# A nanobody against a YdbC family protein

The target is a YdbC family protein from Phascolarctobacterium, or possibly one domain of it. The site spans several beta strands and adjoining loops, mixing hydrophobic, polar and charged side chains.

Target sequence: MRIEFQLERRIGALSENPSGYTKELNVVVWDGKYTKYDLRTWNPNGKPGKGITLTKEELKKLHKLIGEEICQMGGRNNE

Starting nanobody (VHH): EVQLQASGGGLVQAGGSLRLSCAASGRISIIFAMAWFRQAPGKEREFVTAILWRTEKTSYTDSVKGRFTISRDNAKNTVYLEMNSLKPEDTAVYYCATTNKFVDISSIKASDFTYWGQGTQVTVSS

Predicted structure:
């Protein structure tokens, strides 16, 4: 039995370098059954690179942590 | 769950131009790539061109490079195929197709594509 990894919903790209590699956040489906958030690099021809999947709860925690870090970035500039 | 409607085919003299359209509806959020394939009488269906939905990276079969251009209208969920310098060898039924599978655009196969339009006839007379 093969595990299938397919796009369920596009969310957005964080970046694209001049060579065409992207970093993207998407919703993917594994084996037609397991929906996850997916933060991953992609090569210029569409092949998936290294990445990590997140549950909904992990995404919520990531959002909180990112918000806190960005706030600290602003304070750090005023040192 | 994606519906595709191809249009724009017709009869044209060699050296002429046509523009094909493929409009997508339904669950368009699952579209990873769209492609055009063609099938001439008595021949197997062959890859013509493809576009990745997000980056708009394109790929073309060698026989159409420099003459055909695939593009996407992000407002209308529509893909276009501009065909210039048409040759009698381009005569075929043209099919648009889409997939939610993660395909390598440099190595496109018809089996990678799940949703297919009905096709539109392009005839190029000498």
């Amino acid at each position: 039995m093969r595990i299938e990894f397919q796009l369920e919903r596009r969310i957005g790209a964080l970046s694209e370098n001049p060579s065409g590699y992207t970093k993207e956040l998407n919703v993917v489906v594994w084996d037609g059954k397991y929906t996850k958030y997916d933060l991953r690099t992609w090569n210029p021809n569409g092949k998936p690179g290294k990445g990590i999947t997140l549950t909904k709860e992990e995404l919520k925690k990531l959002h909180k942590l990112i918000g806190e870090e960005i706030c600290q970035m602003g304070g750090r500039n005023n040192e | 769950e994606v519906q595709l409607q191809a249009s724009g085919g017709g009869l044209v003299q060699a050296g002429g131009s046509l523009r094909l359209s493929c409009a997508a509806s339904g669950r368009i959020s699952i579209i990873f790539a769209m492609a055009w394939f063609r099938q001439a009488p008595g021949k197997e269906r062959e890859f013509v061109t493809a576009i990745l939905w997000r980056t708009e990276k394109t790929s073309y079969t060698d026989s159409v490079k420099g003459r055909f251009t695939i593009s996407r209208d992000n407002a209308k969920n529509t893909v276009y195929l501009e065909m210039n310098s048409l040759k009698p060898e381009d005569t075929a039924v043209y099919y648009c197709a889409t997939t939610n599978k993660f395909v390598d655009i440099s190595s496109i196969k018809a089996s990678d594509f799940t949703y297919w339009g009905q096709g539109t006839q392009v005839t190029v007379s000498s």

Numbering is sequential along each chain and follows no antibody scheme. All structures and changes in binding described here are computed predictions, unconfirmed by measurement. Each mutant is compared with the working design, the best one up to that point.

## 1. F102→W

With F102→W in CDR3, the modelled interface deteriorates. The phenylalanine lies on a largely hydrophobic patch formed by target F5, Q6, L7, V28 and W42. The mutant cannot be placed reliably on the target, so its contacts are unknown. The larger indole may be hard to accommodate with the rest of this loop unchanged.

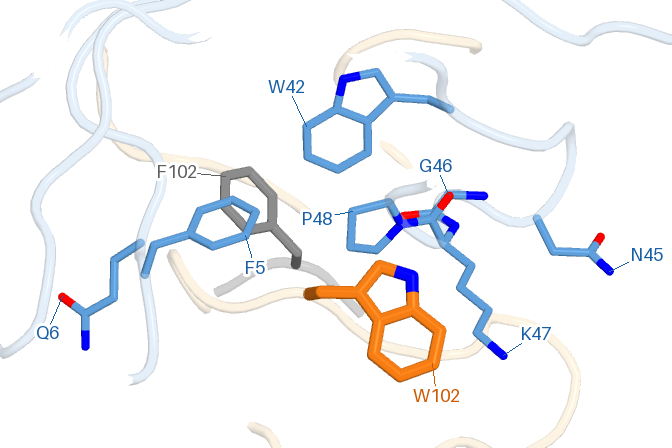
F102→W near target F5, Q6 and W42, with the old side chain gray, the new one orange and target residues blue. Here and below, any dashes link polar atoms that lie close in one sampled model; some don't hold up in repeat predictions, and the text doesn't count them.

## 2. I30→K and F102→T

The modelled interface deteriorates when I30→K in CDR1 accompanies F102→T. Beforehand, I30 rests against target E8 and F102 covers the hydrophobic patch. Lysine could in principle pair with the glutamate, but no dependable binding geometry emerges. Loss of the aromatic ring is a plausible cost, although the two mutations cannot be judged separately.

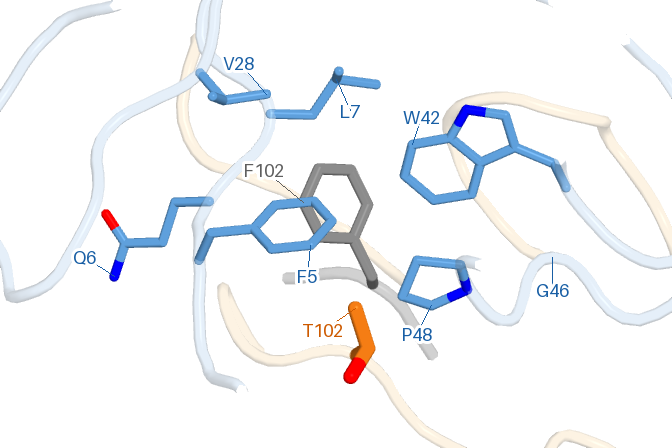
F102→T with target F5, L7, V28 and W42.

## 3. R27→H and R54→I

This mutant combines R27→H in CDR1 with R54→I in CDR2, and the modelled interface deteriorates. R27 forms a salt bridge with target E8, as R54 does with target E24. Isoleucine is uncharged and histidine mostly so, and the mutant's placement is uncertain. Losing the ion pairs probably outweighs any relief of repulsion between R54 and the nearby target R10.

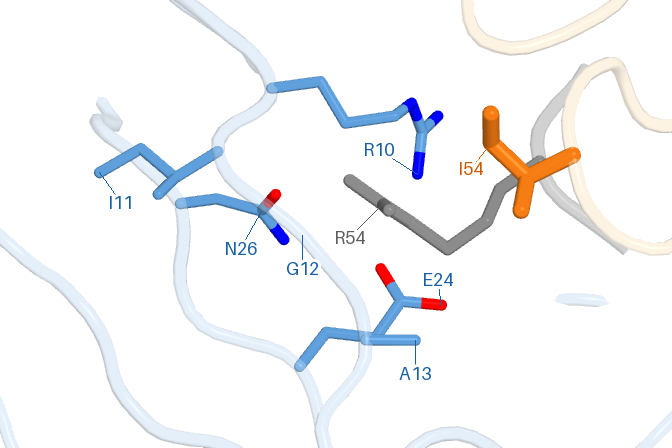
R54→I with target R10, G12 and E24.

## 4. I28→A and S29→Y

Under the paired CDR1 mutations I28→A and S29→Y, the modelled interface deteriorates. The backbone of I28 originally hydrogen-bonds to target R10, while S29 lies against target R9. The new contacts cannot be assigned with confidence. Shrinking one side chain while enlarging its neighbour may disturb the loop shape that presents this backbone.

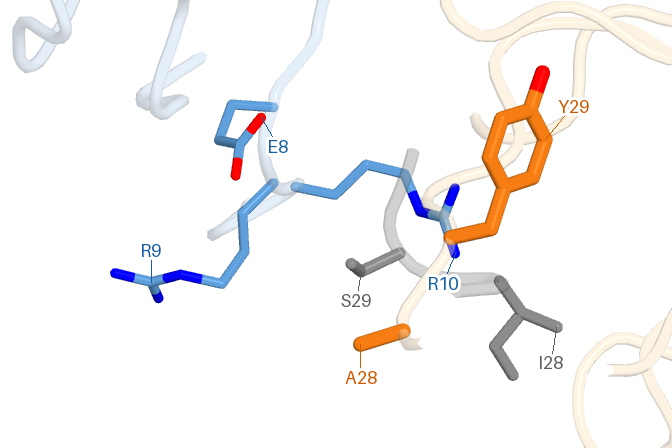
I28→A and S29→Y laid onto the earlier design's pose, beside target E8, R9 and R10.

## 5. F102→Y

F102→Y adds a hydroxyl to the ring, and the modelled interface deteriorates. The phenylalanine's seat among target F5, L7, V28 and W42 gives way to an uncertain arrangement. A buried hydroxyl needs a hydrogen-bond partner to repay its loss of water, and this patch may offer none within its reach.

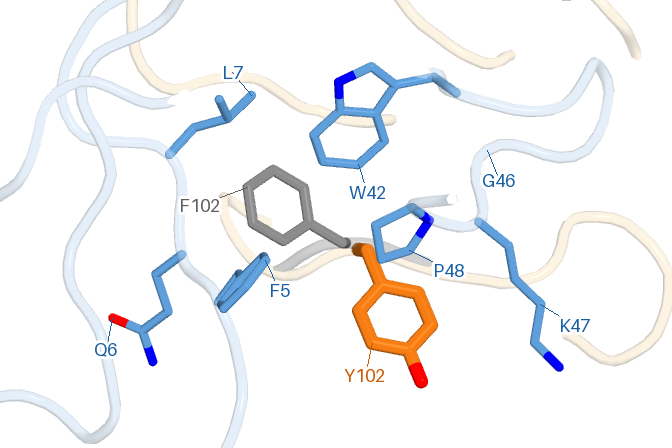
F102→Y with target F5, L7 and W42.

## 6. I105→T

The modelled interface deteriorates with I105→T in CDR3. I105 leans on target N45, and their backbones share a hydrogen bond. Threonine retains the same backbone groups and beta branching, yet yields no trustworthy complex. The larger nonpolar side chain may help to seat and shelter that bond.

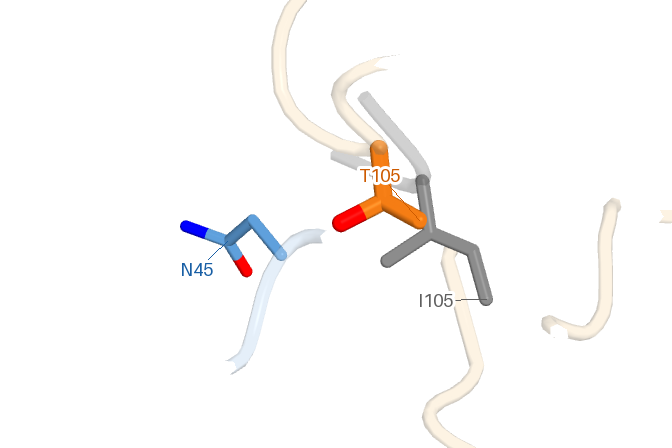
I105→T beside target N45.

## 7. N100→D

When N100→D turns a CDR3 amide into a carboxylate, the modelled interface deteriorates. N100 touches and hydrogen-bonds to target Q6, and its backbone pairs with that of target L7. The mutant's position is unresolved. Aspartate has no side-chain donor and is costlier to desolvate, either of which could matter beside this strand.

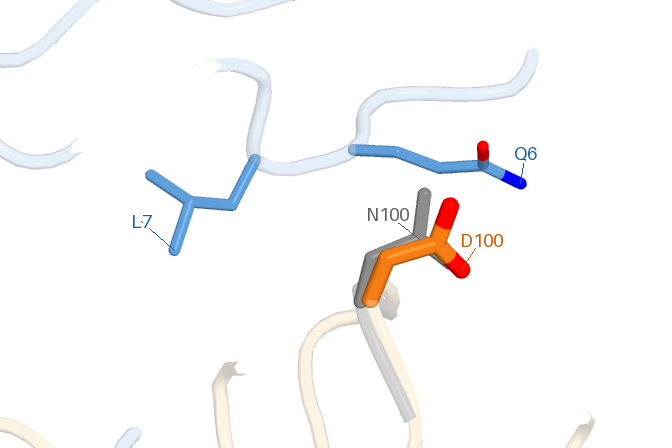
N100→D laid onto the earlier design's pose, beside target Q6 and L7.

## 8. F102→W and S106→T

With F102→W and S106→T together in CDR3, the modelled interface improves. Like the phenylalanine, W102 contacts target F5 and W42, but it exchanges target Q6, L7 and V28 for K47 and P48 and hydrogen-bonds to the backbone of target I3. T106 settles against target N45, which serine only grazes. Elsewhere, binder W53 loses its packing against target R10, and framework R72 no longer lies close to that like charge.

Comparison with mutant 1 shows that threonine makes the difference when tryptophan is present, perhaps because its extra methyl steadies the loop in a position suited to the indole. S106→T alone is untested. Both mutations enter the working design, which until now has been the starting sequence.

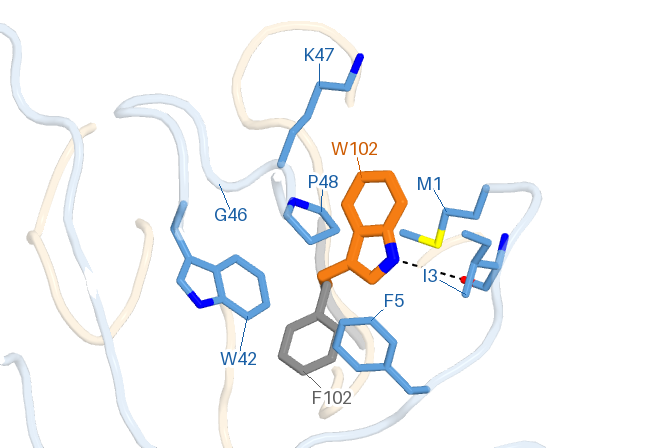
F102→W with target I3, F5, W42, K47 and P48.

## 9. W102→Y

After W102→Y, the modelled interface deteriorates sharply. Tryptophan spans target F5, W42, K47 and P48 while bonding to the backbone of target I3; tyrosine gives no reliable binding mode. Tyrosine thus fares poorly with either serine or threonine at binder position 106, suggesting that its hydroxyl is ill placed for this site.

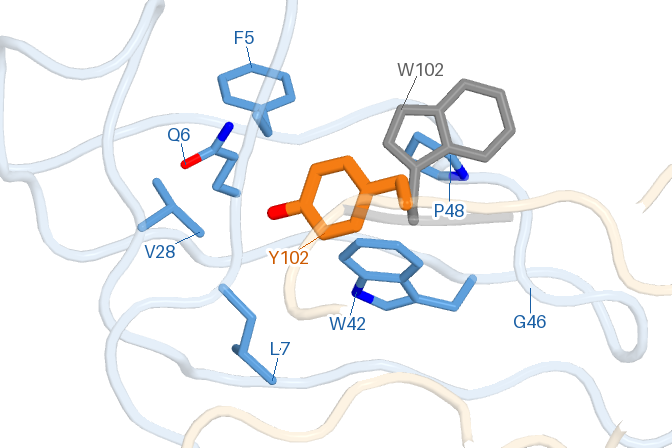
W102→Y with target F5, L7, W42 and P48.

## 10. V103→I

V103→I lengthens a CDR3 side chain by one carbon, and the modelled interface deteriorates severely. Valine only brushes target N45, G46 and K47, and the mutant cannot be positioned with confidence. Such light contacts do not explain so large an effect, though the loop beside W102 may have little room to spare.

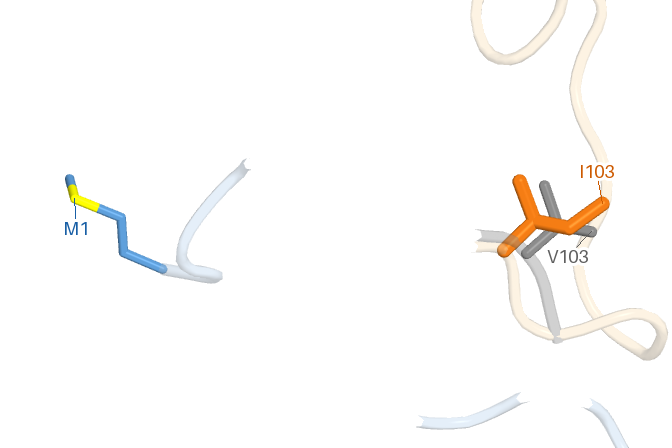
V103→I beside target M1.

## 11. F32→V

The modelled interface improves with F32→V in CDR1. In the working design, F32 lies against target W42 and G46, whereas valine meets target L7. Binder N100 also gains a hydrogen bond to the backbone of that leucine. With W102 already engaging target W42, a compact hydrophobic group may let the binder sit better along the strand. V32 is carried forward.

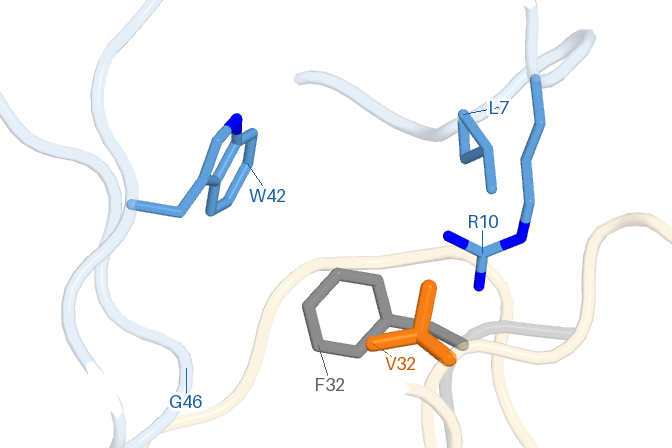
F32→V with target L7, R10, W42 and G46.

## 12. D112→S

D112→S in CDR3 leaves the modelled interface essentially unchanged. Aspartate forms a salt bridge with target R2, while serine makes no lasting contact. Binder W102 also loses its packing and backbone hydrogen bond with that arginine. These interactions near the target's N terminus appear to contribute little on balance. The working design keeps D112.

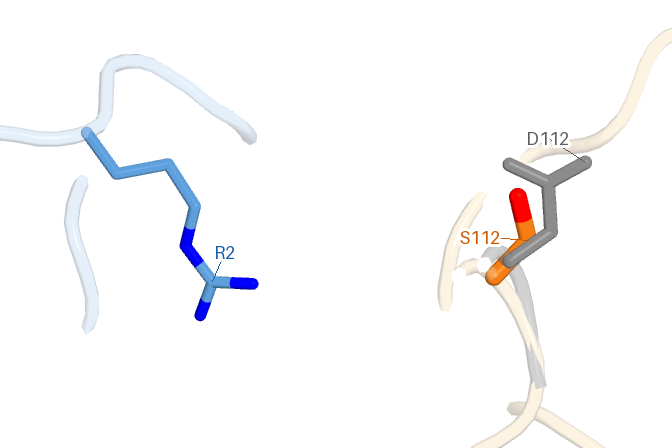
D112→S beside target R2.

## 13. S29→T

With S29→T in CDR1, the modelled interface holds about level. The serine's backbone hydrogen bond to target R10 gives way to a glancing contact with target E8. Binder R27 loses its bonds to E8, and N100 loses a hydrogen bond to target L7, while I30 gains packing against target R9. The contacts do not readily explain why these losses cost so little. S29 stays.

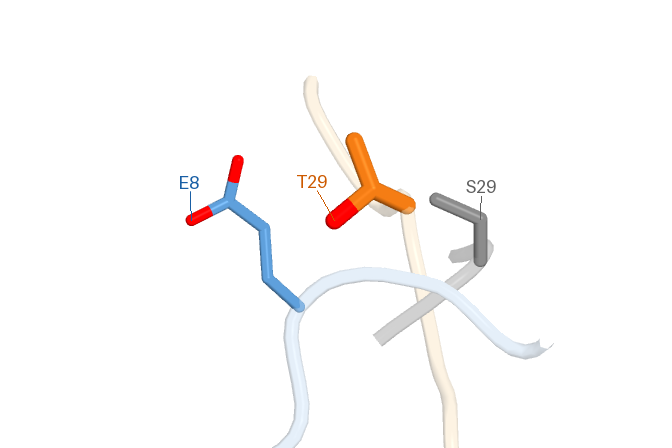
S29→T beside target E8, with the old binder laid onto the new pose.

## 14. D112→E

The modelled interface is much the same after D112→E. Glutamate preserves the salt bridge to target R2 despite its extra methylene, as two flexible side chains often can. Together with the serine mutant, this suggests a tolerant position, and D112 is retained.

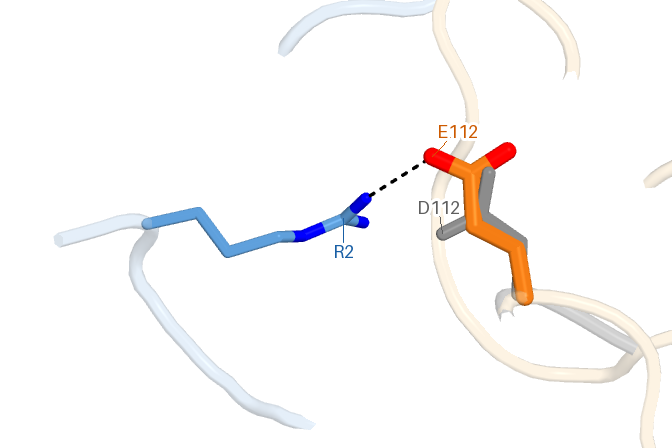
D112→E beside target R2.

## 15. N100→H

On introducing N100→H, the modelled interface deteriorates. Histidine preserves the backbone pairing with target L7 but lacks the asparagine's additional hydrogen bond to that backbone. New packing of binder I30 against target R9 does not make up the difference. Since aspartate also fares poorly, a small neutral amide seems best suited to this strand, and N100 stays.

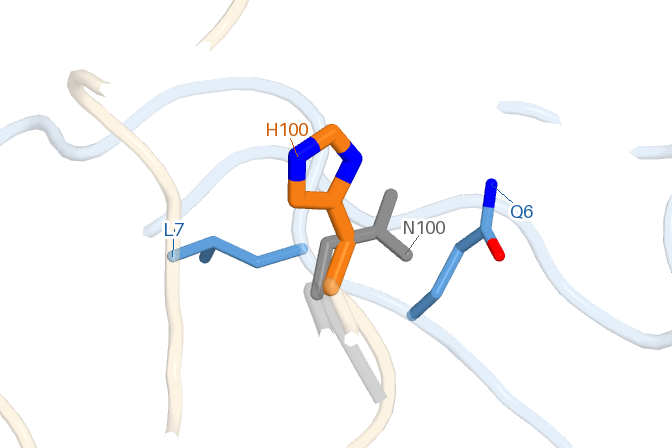
N100→H with target Q6 and L7.

## 16. V32→Y and W53→Y

Combining V32→Y in CDR1 with W53→Y in CDR2 makes the modelled interface deteriorate. Y32 leaves target L7 for W42 and G46, much where phenylalanine sat, and hydrogen-bonds to the glycine's backbone. Either ring at binder position 53 merely skims target R10, and S29 loses its backbone bond to that arginine. Renewed bulk at position 32 is a plausible cause, consistent with mutant 11, but is not isolated here. Neither mutation is kept.

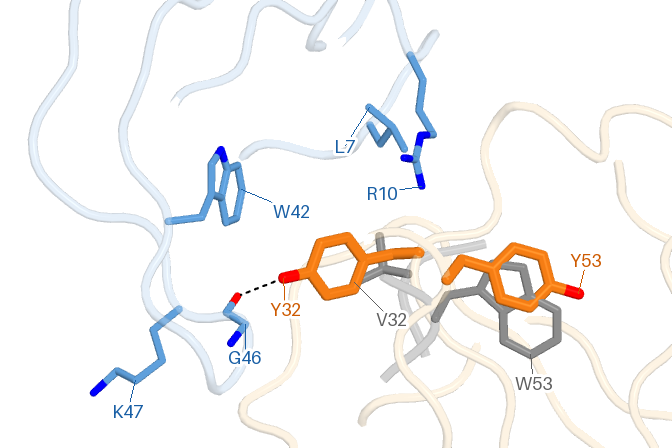
V32→Y and W53→Y with target L7, R10, W42 and G46.

## 17. I108→V

I108→V shortens a CDR3 side chain by one carbon, and the modelled interface improves. Neither residue maintains contact with the target, but T55 and K57 in the binder's CDR2 now rest against target P44. The effect is presumably indirect, with altered packing inside the nanobody allowing CDR2 to approach. V108 joins the working design.

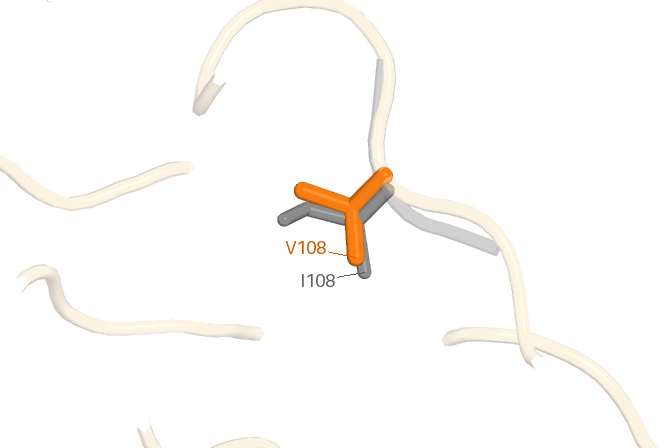
I108→V, with no target residue close enough to be drawn.

## 18. T114→N

Following T114→N in CDR3, the modelled interface shows no appreciable change. Threonine has no persistent partner on the target, and asparagine only just reaches target Q6. The position appears peripheral, and T114 remains.

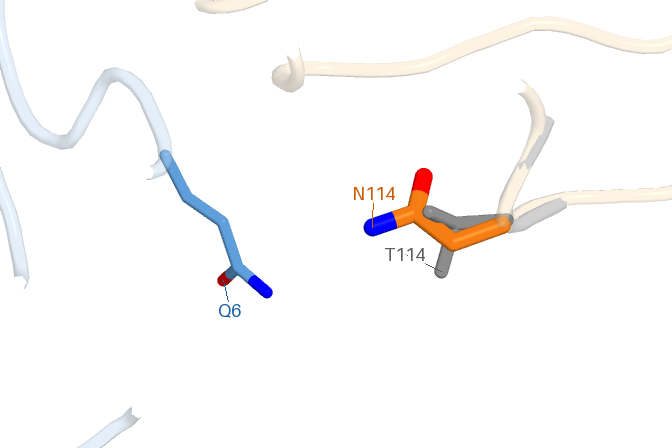
T114→N beside target Q6.

## The resulting design and the target's preferences

The best design is mutant 17, which carries F32→V, F102→W, S106→T and I108→V. Its modelled interface improves greatly on that of the starting nanobody, although confidence in the predicted arrangement is moderate.

Final sequence: EVQLQASGGGLVQAGGSLRLSCAASGRISIIVAMAWFRQAPGKEREFVTAILWRTEKTSYTDSVKGRFTISRDNAKNTVYLEMNSLKPEDTAVYYCATTNKWVDITSVKASDFTYWGQGTQVTVSS

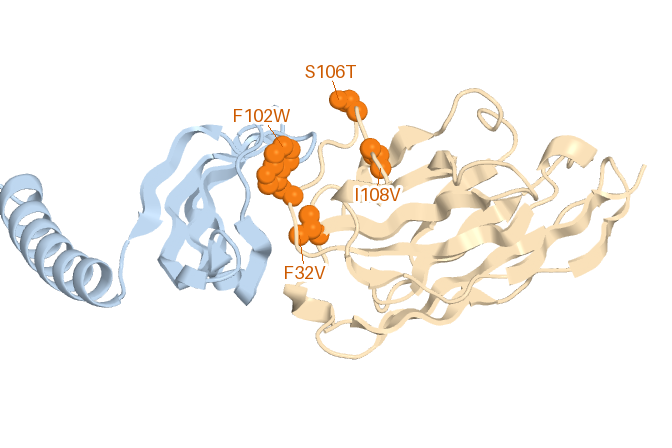
The whole final complex, with the target pale blue, the binder pale orange and side chains that differ from the start as orange spheres.

The predictions favor an interface centred on CDR3. Tryptophan at binder position 102, accompanied by threonine at 106, lies against target W42, K47 and P48 and bonds to the backbone of target I3. Asparagine at 100 pairs with the target strand at L7, where a compact valine at 32 adds hydrophobic contact. Nonpolar I105, together with T106, holds target N45. Valine is preferred to isoleucine at both 103 and 108, despite little or no direct contact.

Around this centre, the models favor keeping binder R27 and R54 opposite target E8 and E24, although these arginines are tested only as a pair. The CDR1 backbone bonds to target R10, with a small serine or threonine acceptable at 29, and CDR2 covers target P44 and N45. Binder positions 112 and 114 tolerate the polar replacements tried.

The predictions disfavor tyrosine at 102, tryptophan there without T106, aspartate or histidine at 100, threonine at 105 and, once W102 is present, probably any bulky ring at 32. Even a one-carbon change in CDR3 can shift the predicted binding, so each side chain is best judged with its neighbours in place.